# Reading a minibinder interface on HmoA, side chain by side chain

How does a binder fit a surface that is partly greasy, partly polar and edged with both kinds of charge? That is the problem posed by this mostly helical site on HmoA, a bacterial heme-degrading monooxygenase. A 94-residue minibinder meets it with two helices. Every structure and binding effect here is computed rather than measured.

Target sequence: MIHIWATVEIGDLEKFVGVFATAGARARRQHGSRSSRVFAVPGDPSQVRVLFEWDSREAFEGFLNDPEVRATMQSSGTVGRPDFLFLDALADLPG

Starting binder: SEGRRRAERTWRRIMLAVLLRGLVDIGAEYVRRSQAGTLTAQVRLLLRSIVRLMGEFSPEAAREVQALAERGATREEFERWAARTKPVLMAEIN

Modelled complex:
Amino acid sequence: MIHIWATVEIGDLEKFVGVFATAGARARRQHGSRSSRVFAVPGDPSQVRVLFEWDSREAFEGFLNDPEVRATMQSSGTVGRPDFLFLDALADLPG
Amino acid sequence: SEGRRRAERTWRRIMLAVLLRGLVDIGAEYVRRSQAGTLTAQVRLLLRSIVRLMGEFSPEAAREVQALAERGATREEFERWAARTKPVLMAEIN
Repeated sequence: MIHIWATVEIGDLEKFVGVFATAGARARRQHGSRSSRVFAVPGDPSQVRVLFEWDSREAFEGFLNDPEVRATMQSSGTVGRPDFLFLDALADLPG
Repeated sequence: SEGRRRAERTWRRIMLAVLLRGLVDIGAEYVRRSQAGTLTAQVRLLLRSIVRLMGEFSPEAAREVQALAERGATREEFERWAARTKPVLMAEIN
């Protein structure tokens, strides 16, 4: 299981959320996504951050290479390509 | 091209199916939380976002499901709405 921090530029927050929560959720589940947390950037409505948990890097790359996923992202109001940072979990701490 | 147009129709059919399922689930959750006094900004955003996306397929269907949510419809009412809406809109995609 891996973590991914995505930096996403968007043109329309409601469009992004709508697609992300429906067609996006279906596509992610089909490819081994375990969870997604979506964050706004205060003061910047064009920016979204997503913290993903995925089964593996290979599963995530298979998701990105799926033509149906590409079509979904193009219809989501995403501007350009998101930036993905692969992260290893170091600790879960209280507080 | 014909290949591109066929792929687009397939994608629209998939999107419509997941939208209708999402509107049932989010609509029912919206009503449940509204009646319990536990409605959050996140749930409001989800409903508004998916209703707006539904409006790109059918403004009439979007108005109908919004009205269901506003009048406190049951999950069964959302499900009946989705069941009668799906074949009509799927036929329009073909």

All substitutions are in the binder. Each variant is compared with the working design, the best so far, which is initially the starting binder.

1. What verdict would you give p.Val18Thr with p.Ser49Tyr? Unfavourable; predicted binding falls sharply. Val18, on the binder's first helix, rests against target Thr22, Ala23 and Arg26. Ser49, on the second, touches target Val17 and hydrogen-bonds to the backbone of target Glu14. The variant has no reliable modelled placement. Tyrosine may be too bulky for that close approach, but the two effects cannot be separated, and neither substitution is kept.

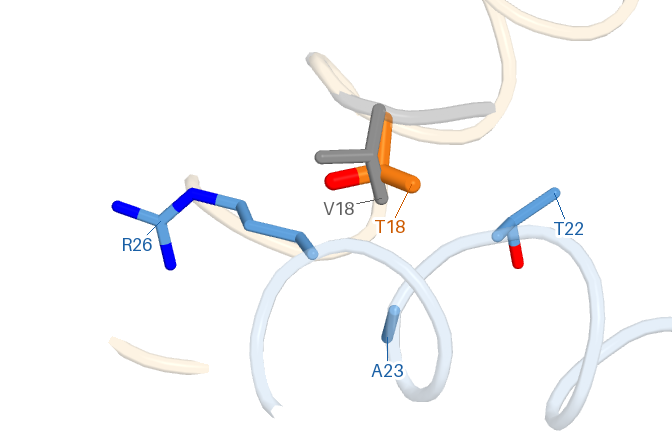
The p.Val18Thr substitution overlaid on the earlier pose, with the old side chain gray, the new one orange, and target Thr22, Ala23 and Arg26 blue. Only one of the repeated predictions is pictured each time, with dashes for its possible hydrogen bonds; the text counts only contacts that most of the models share.

2. Does p.Arg48Tyr gain or lose affinity? It is predicted to lose affinity. Arg48, on the second helix, lies against target Glu14 and forms a salt bridge with it. Tyrosine has no positive charge to offer, which probably explains the loss, although the variant's position is uncertain. Arginine stays.

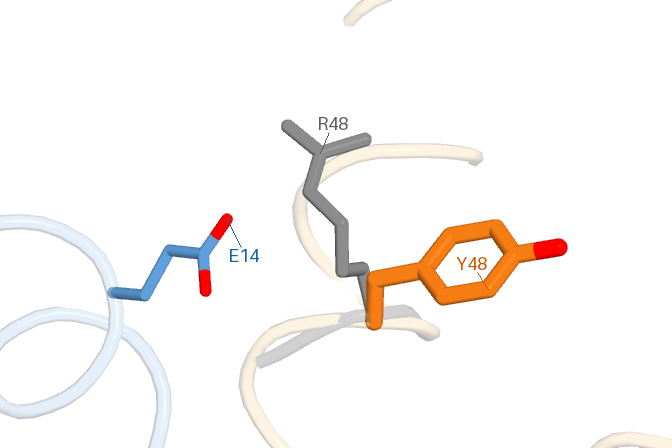
The p.Arg48Tyr substitution beside target Glu14.

3. What's the verdict on p.Trp11Leu with p.Ser49Ala? Neutral, with predicted binding about the same. On the first helix, Trp11 hydrogen-bonds to target Thr72 and touches Ser75, whereas leucine meets target Ala71. Ala49 loses serine's hydrogen bond but stays against target Glu14 and Val17, and binder Met15 loses touch with target Val19 and Ala23. Neither hydrogen bond seems essential. The working design is unchanged.

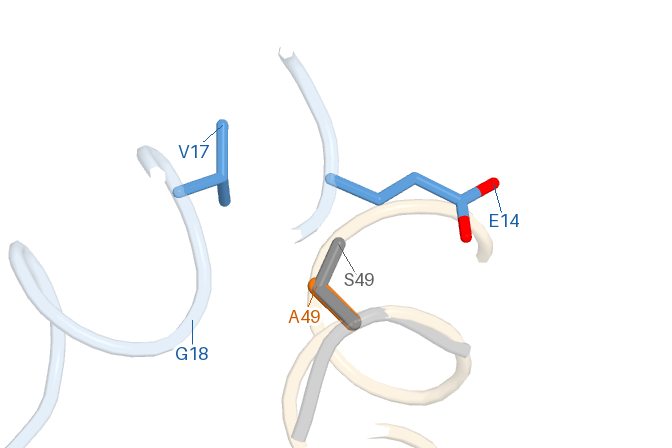
The p.Ser49Ala substitution with target Glu14, Val17 and Gly18.

4. Is binding enhanced by p.Leu46Phe with p.Glu56Arg? No, it is predicted to be greatly diminished. On the second helix, Leu46 only grazes target Val17 and Ala21, while Glu56 pairs with target Lys15. Arginine could repel that lysine and phenylalanine could crowd the surface, but no dependable complex emerges and either might be responsible. Both are dropped.

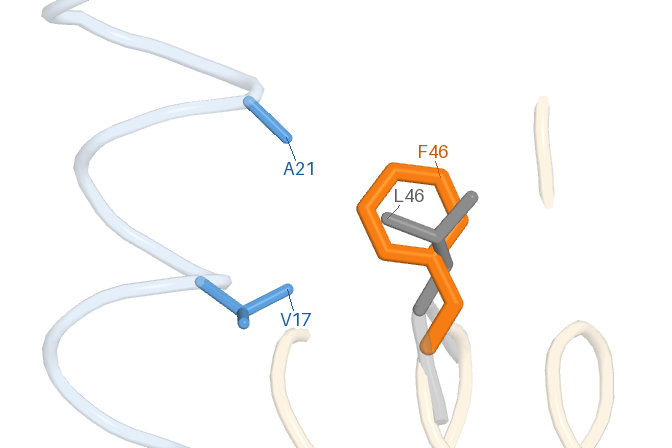
The p.Leu46Phe substitution overlaid on the earlier pose, near target Val17 and Ala21.

5. How would you judge p.Trp11Leu with p.Leu53Asp? Unfavourable; computed binding goes far down, and the pair is discarded. Leu53, on the second helix, covers target Gly18 and Val19, where burying a carboxylate would probably be costly. The variant cannot be placed reliably. Since design 3 tolerates Leu11, suspicion falls on Asp53, though it is not tested alone.

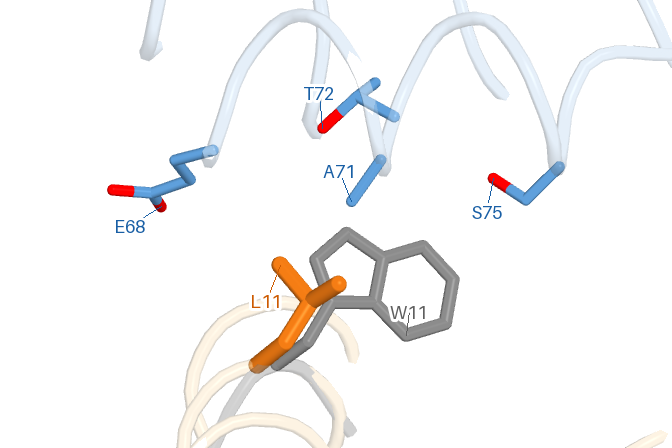
The p.Trp11Leu substitution overlaid on the earlier pose, with target Glu68, Ala71, Thr72 and Ser75.

6. Does p.Ser49Lys raise or lower affinity? It lowers predicted affinity greatly, so serine stays. Ser49 sits close against target Glu14 and Val17, and with lysine there the binder finds no convincing fit. An attraction to Glu14 looks plausible on paper, but the space probably suits only a small side chain, consistent with the tolerated alanine.

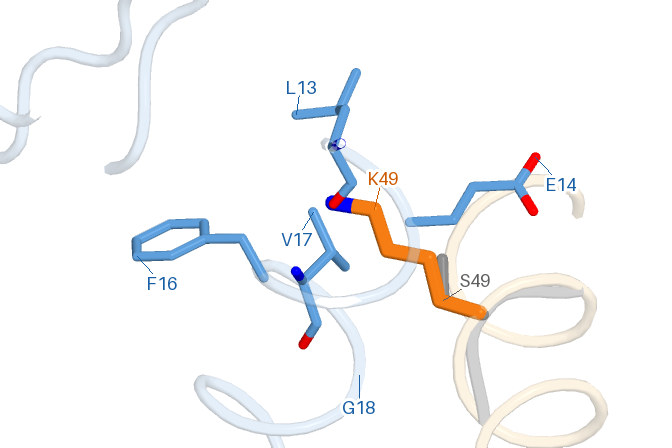
The p.Ser49Lys substitution overlaid on the earlier pose, near target Glu14, Val17 and Gly18.

7. What's the verdict on p.Trp11Gln with p.Ser49Lys? Unfavourable, with much weaker predicted binding. Glutamine removes the ring that lies on target Thr72 and Ser75, and the new contacts are unresolved. Lys49 alone already causes a large loss, so this says little about Gln11. Neither is retained.

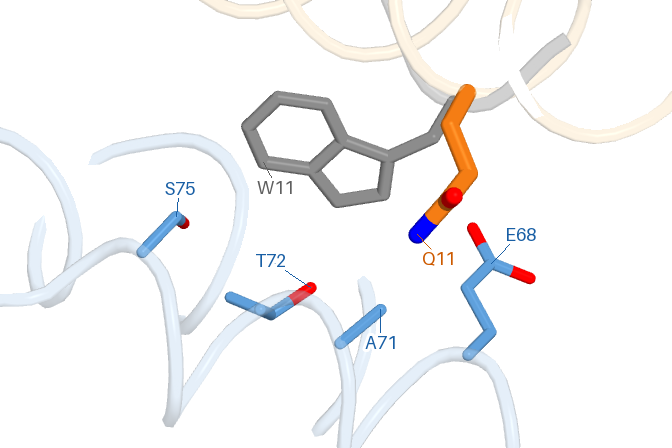
The p.Trp11Gln substitution overlaid on the earlier pose, with target Glu68, Ala71, Thr72 and Ser75.

8. Does p.Ile50Asn enhance binding? No, modelled binding is severely diminished. Ile50, on the second helix, leans on target Thr22, while the variant has no well-defined placement. Asparagine holds its amide close to the backbone and may lack the reach or shape to preserve that contact. The substitution is dropped.

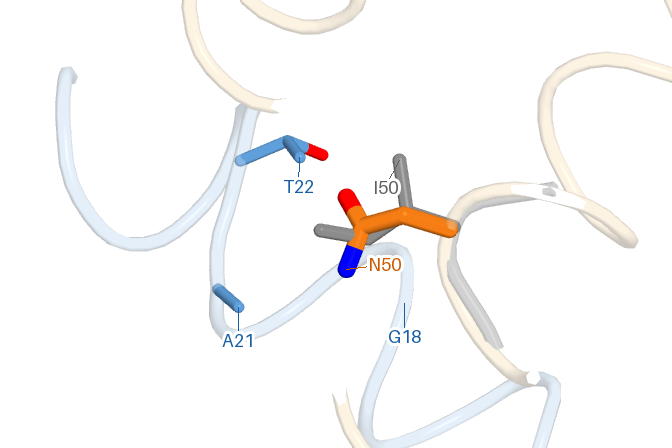
The p.Ile50Asn substitution with target Gly18, Ala21 and Thr22.

9. What verdict would you give p.Leu53Tyr with p.Glu56Trp? Unfavourable; expected binding drops steeply. Large rings replace both the leucine over target Gly18 and Val19 and the glutamate paired with target Lys15. Crowding and a lost salt bridge are both plausible causes, but there is no trustworthy structure to consult. Neither substitution goes forward.

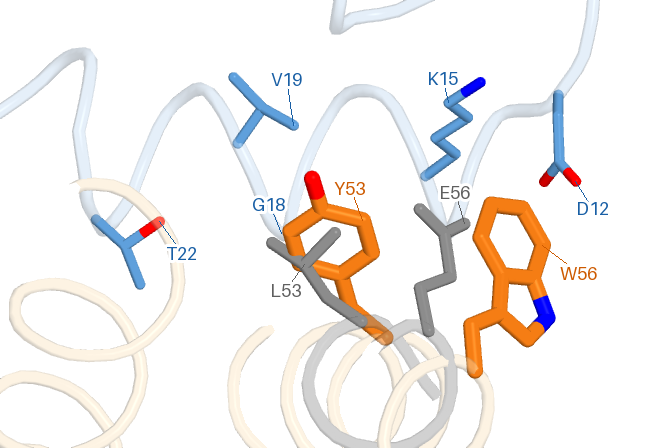
The p.Leu53Tyr and p.Glu56Trp substitutions with target Asp12, Lys15, Gly18, Val19 and Thr22.

10. Does p.Trp11His with p.Ala17Asp gain or lose affinity? It gains predicted affinity and becomes the working design. Where tryptophan hydrogen-bonds to target Thr72, histidine bonds to target Glu68 and Ser75 while nestling against Ala71 and Thr72. Binder position 17, on the first helix, makes no steady target contact before or after. Elsewhere, binder Arg52 settles against target Glu14, and binder Met15 leaves target Val19. A compact polar ring may suit this patch, but Asp17 could also contribute.

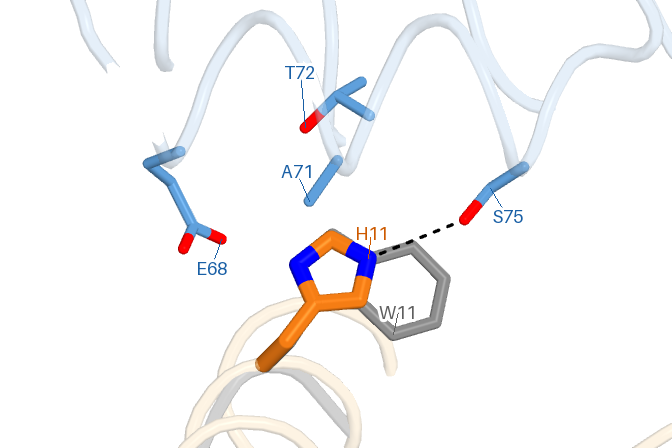
The p.Trp11His substitution with target Glu68, Ala71, Thr72 and Ser75.

11. What's the verdict on p.Leu45Phe? Neutral; computed binding hardly moves. Leu45, on the second helix, brushes target Glu14 and Val17. Phenylalanine presses against both and reaches target Leu13, yet the extra contact brings no evident benefit. Leucine stays.

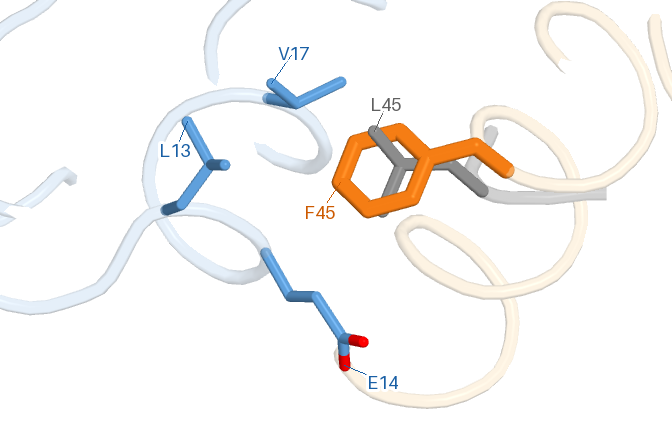
The p.Leu45Phe substitution with target Leu13, Glu14 and Val17.

12. Is binding enhanced by p.Leu53Thr? No, it is predicted to be diminished. Leucine sits snugly on target Gly18 and Val19, which the shorter threonine scarcely reaches. Glycine has no side chain, so the binder probably has to supply the nonpolar bulk that fills this space. Leu53 is retained.

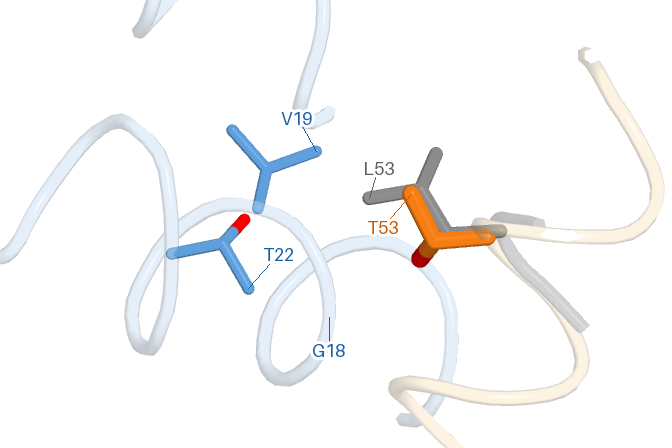
The p.Leu53Thr substitution with target Gly18, Val19 and Thr22.

13. How would you judge p.Ile14Lys? Neutral; predicted binding is flat. Ile14, on the first helix, rests on target Arg26, whereas lysine forms a salt bridge with target Glu68. One interaction appears to replace another of similar worth, and the substitution is not adopted.

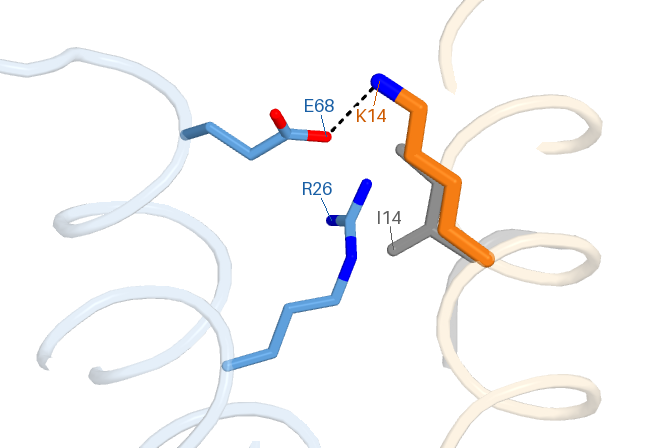
The p.Ile14Lys substitution with target Arg26 and Glu68.

14. Does p.Ile50Gln gain or lose affinity? It gains a great deal of predicted affinity and joins the working design. Glutamine touches target Thr22 as isoleucine does, and binder Leu45 now rests on target Val17. Being one methylene longer than asparagine, glutamine may keep the contact while holding its amide nearer water. The contacts alone do not explain so large a gain.

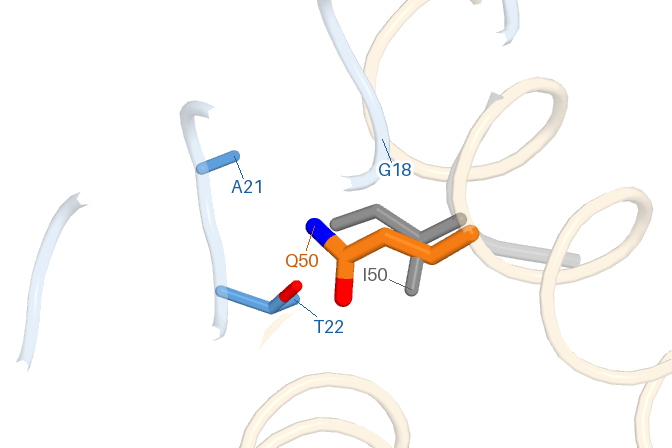
The p.Ile50Gln substitution with target Gly18, Ala21 and Thr22.

15. What's the verdict on p.Ile14Arg? Neutral, with modelled binding essentially unchanged. Arginine keeps isoleucine's contact with target Arg26 and adds a salt bridge to target Glu68. It also brings its positive charge close to Arg26, so attraction and repulsion may cancel. Isoleucine stays.

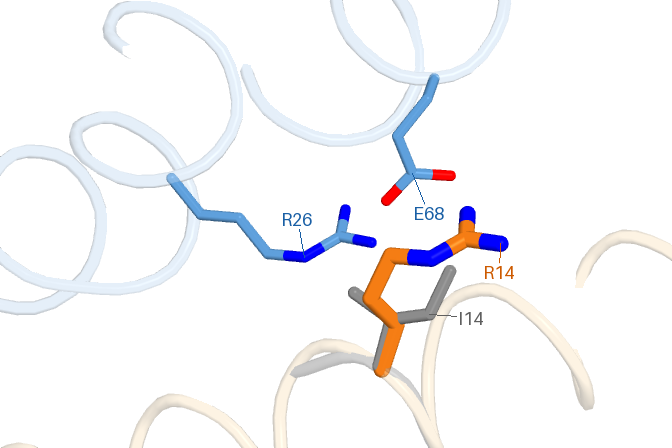
The p.Ile14Arg substitution with target Arg26 and Glu68.

16. Is binding enhanced by p.Arg52Glu? No, predicted binding is far weaker. Arg52, on the second helix, forms salt bridges with target Asp12 and Glu14. Glutamate would face those acids with another negative charge, a likely reason that no credible complex forms in the prediction. Arginine is kept.

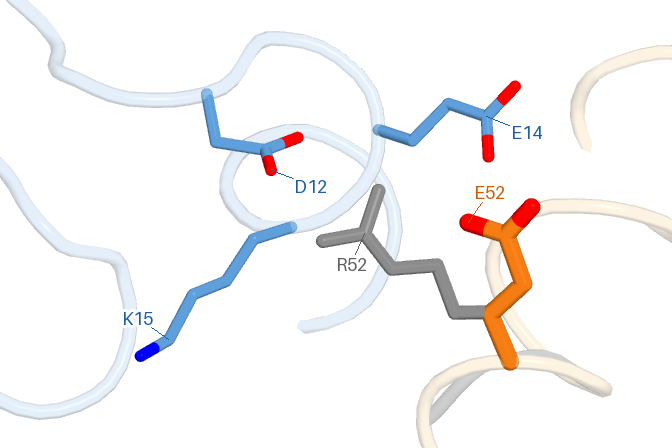
The p.Arg52Glu substitution overlaid on the earlier pose, near target Asp12, Glu14 and Lys15.

17. What verdict would you give p.Val18Ala? Favourable; predicted binding goes up, and the substitution is kept. Alanine preserves valine's contacts with target Thr22, Ala23 and Arg26. Binder Met15 returns to target Val19, while target Lys15 gains a contact with binder Leu53 and regains its salt bridge to binder Glu56. The smaller side chain may let both helices settle closer.

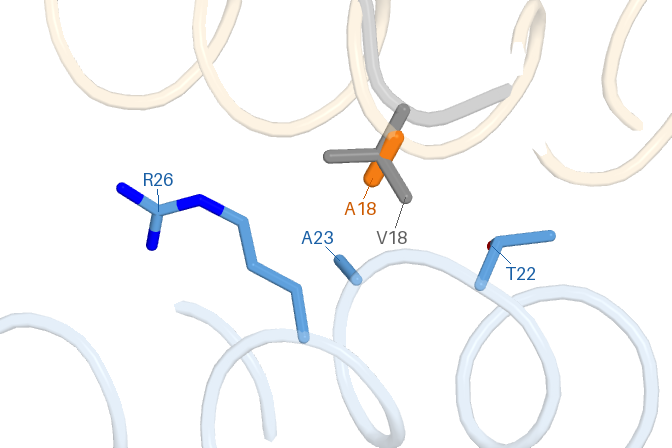
The p.Val18Ala substitution with target Thr22, Ala23 and Arg26.

The best overall is design 17, which carries p.Trp11His, p.Ala17Asp, p.Val18Ala and p.Ile50Gln. It is predicted to bind far better than the start, and its interface is modelled with confidence.

Final binder: SEGRRRAERTHRRIMLDALLRGLVDIGAEYVRRSQAGTLTAQVRLLLRSQVRLMGEFSPEAAREVQALAERGATREEFERWAARTKPVLMAEIN

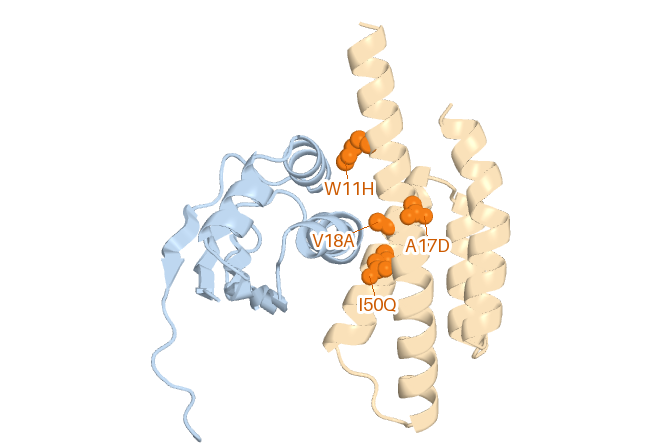
The whole final complex, with the target pale blue, the binder pale orange and the side chains that differ from the start as orange spheres.

So what does HmoA want from a binder? On the second helix, the predictions favour matched charges: Arg48 and Arg52 facing target Glu14, Arg52 also reaching target Asp12, and Glu56 facing target Lys15. Among these, they favour a small residue at 49, glutamine at 50 against target Thr22, and leucine at 53 over target Gly18 and Val19.

On the first helix, they favour alanine at 18 against target Thr22, Ala23 and Arg26, with Met15 lying on target Val19. Histidine at 11 appears to suit target Glu68 and Ser75, though its gain is seen only together with Asp17. Binder positions 14 and 45 accept the alternatives tried without benefit.

The predictions argue against tyrosine at 48, lysine at 49, asparagine at 50, a reversed charge at 52 and a short threonine at 53. Tyrosine at 49 or 53, aspartate at 53, phenylalanine at 46 and replacing Glu56 also look risky, though that evidence comes only from paired substitutions.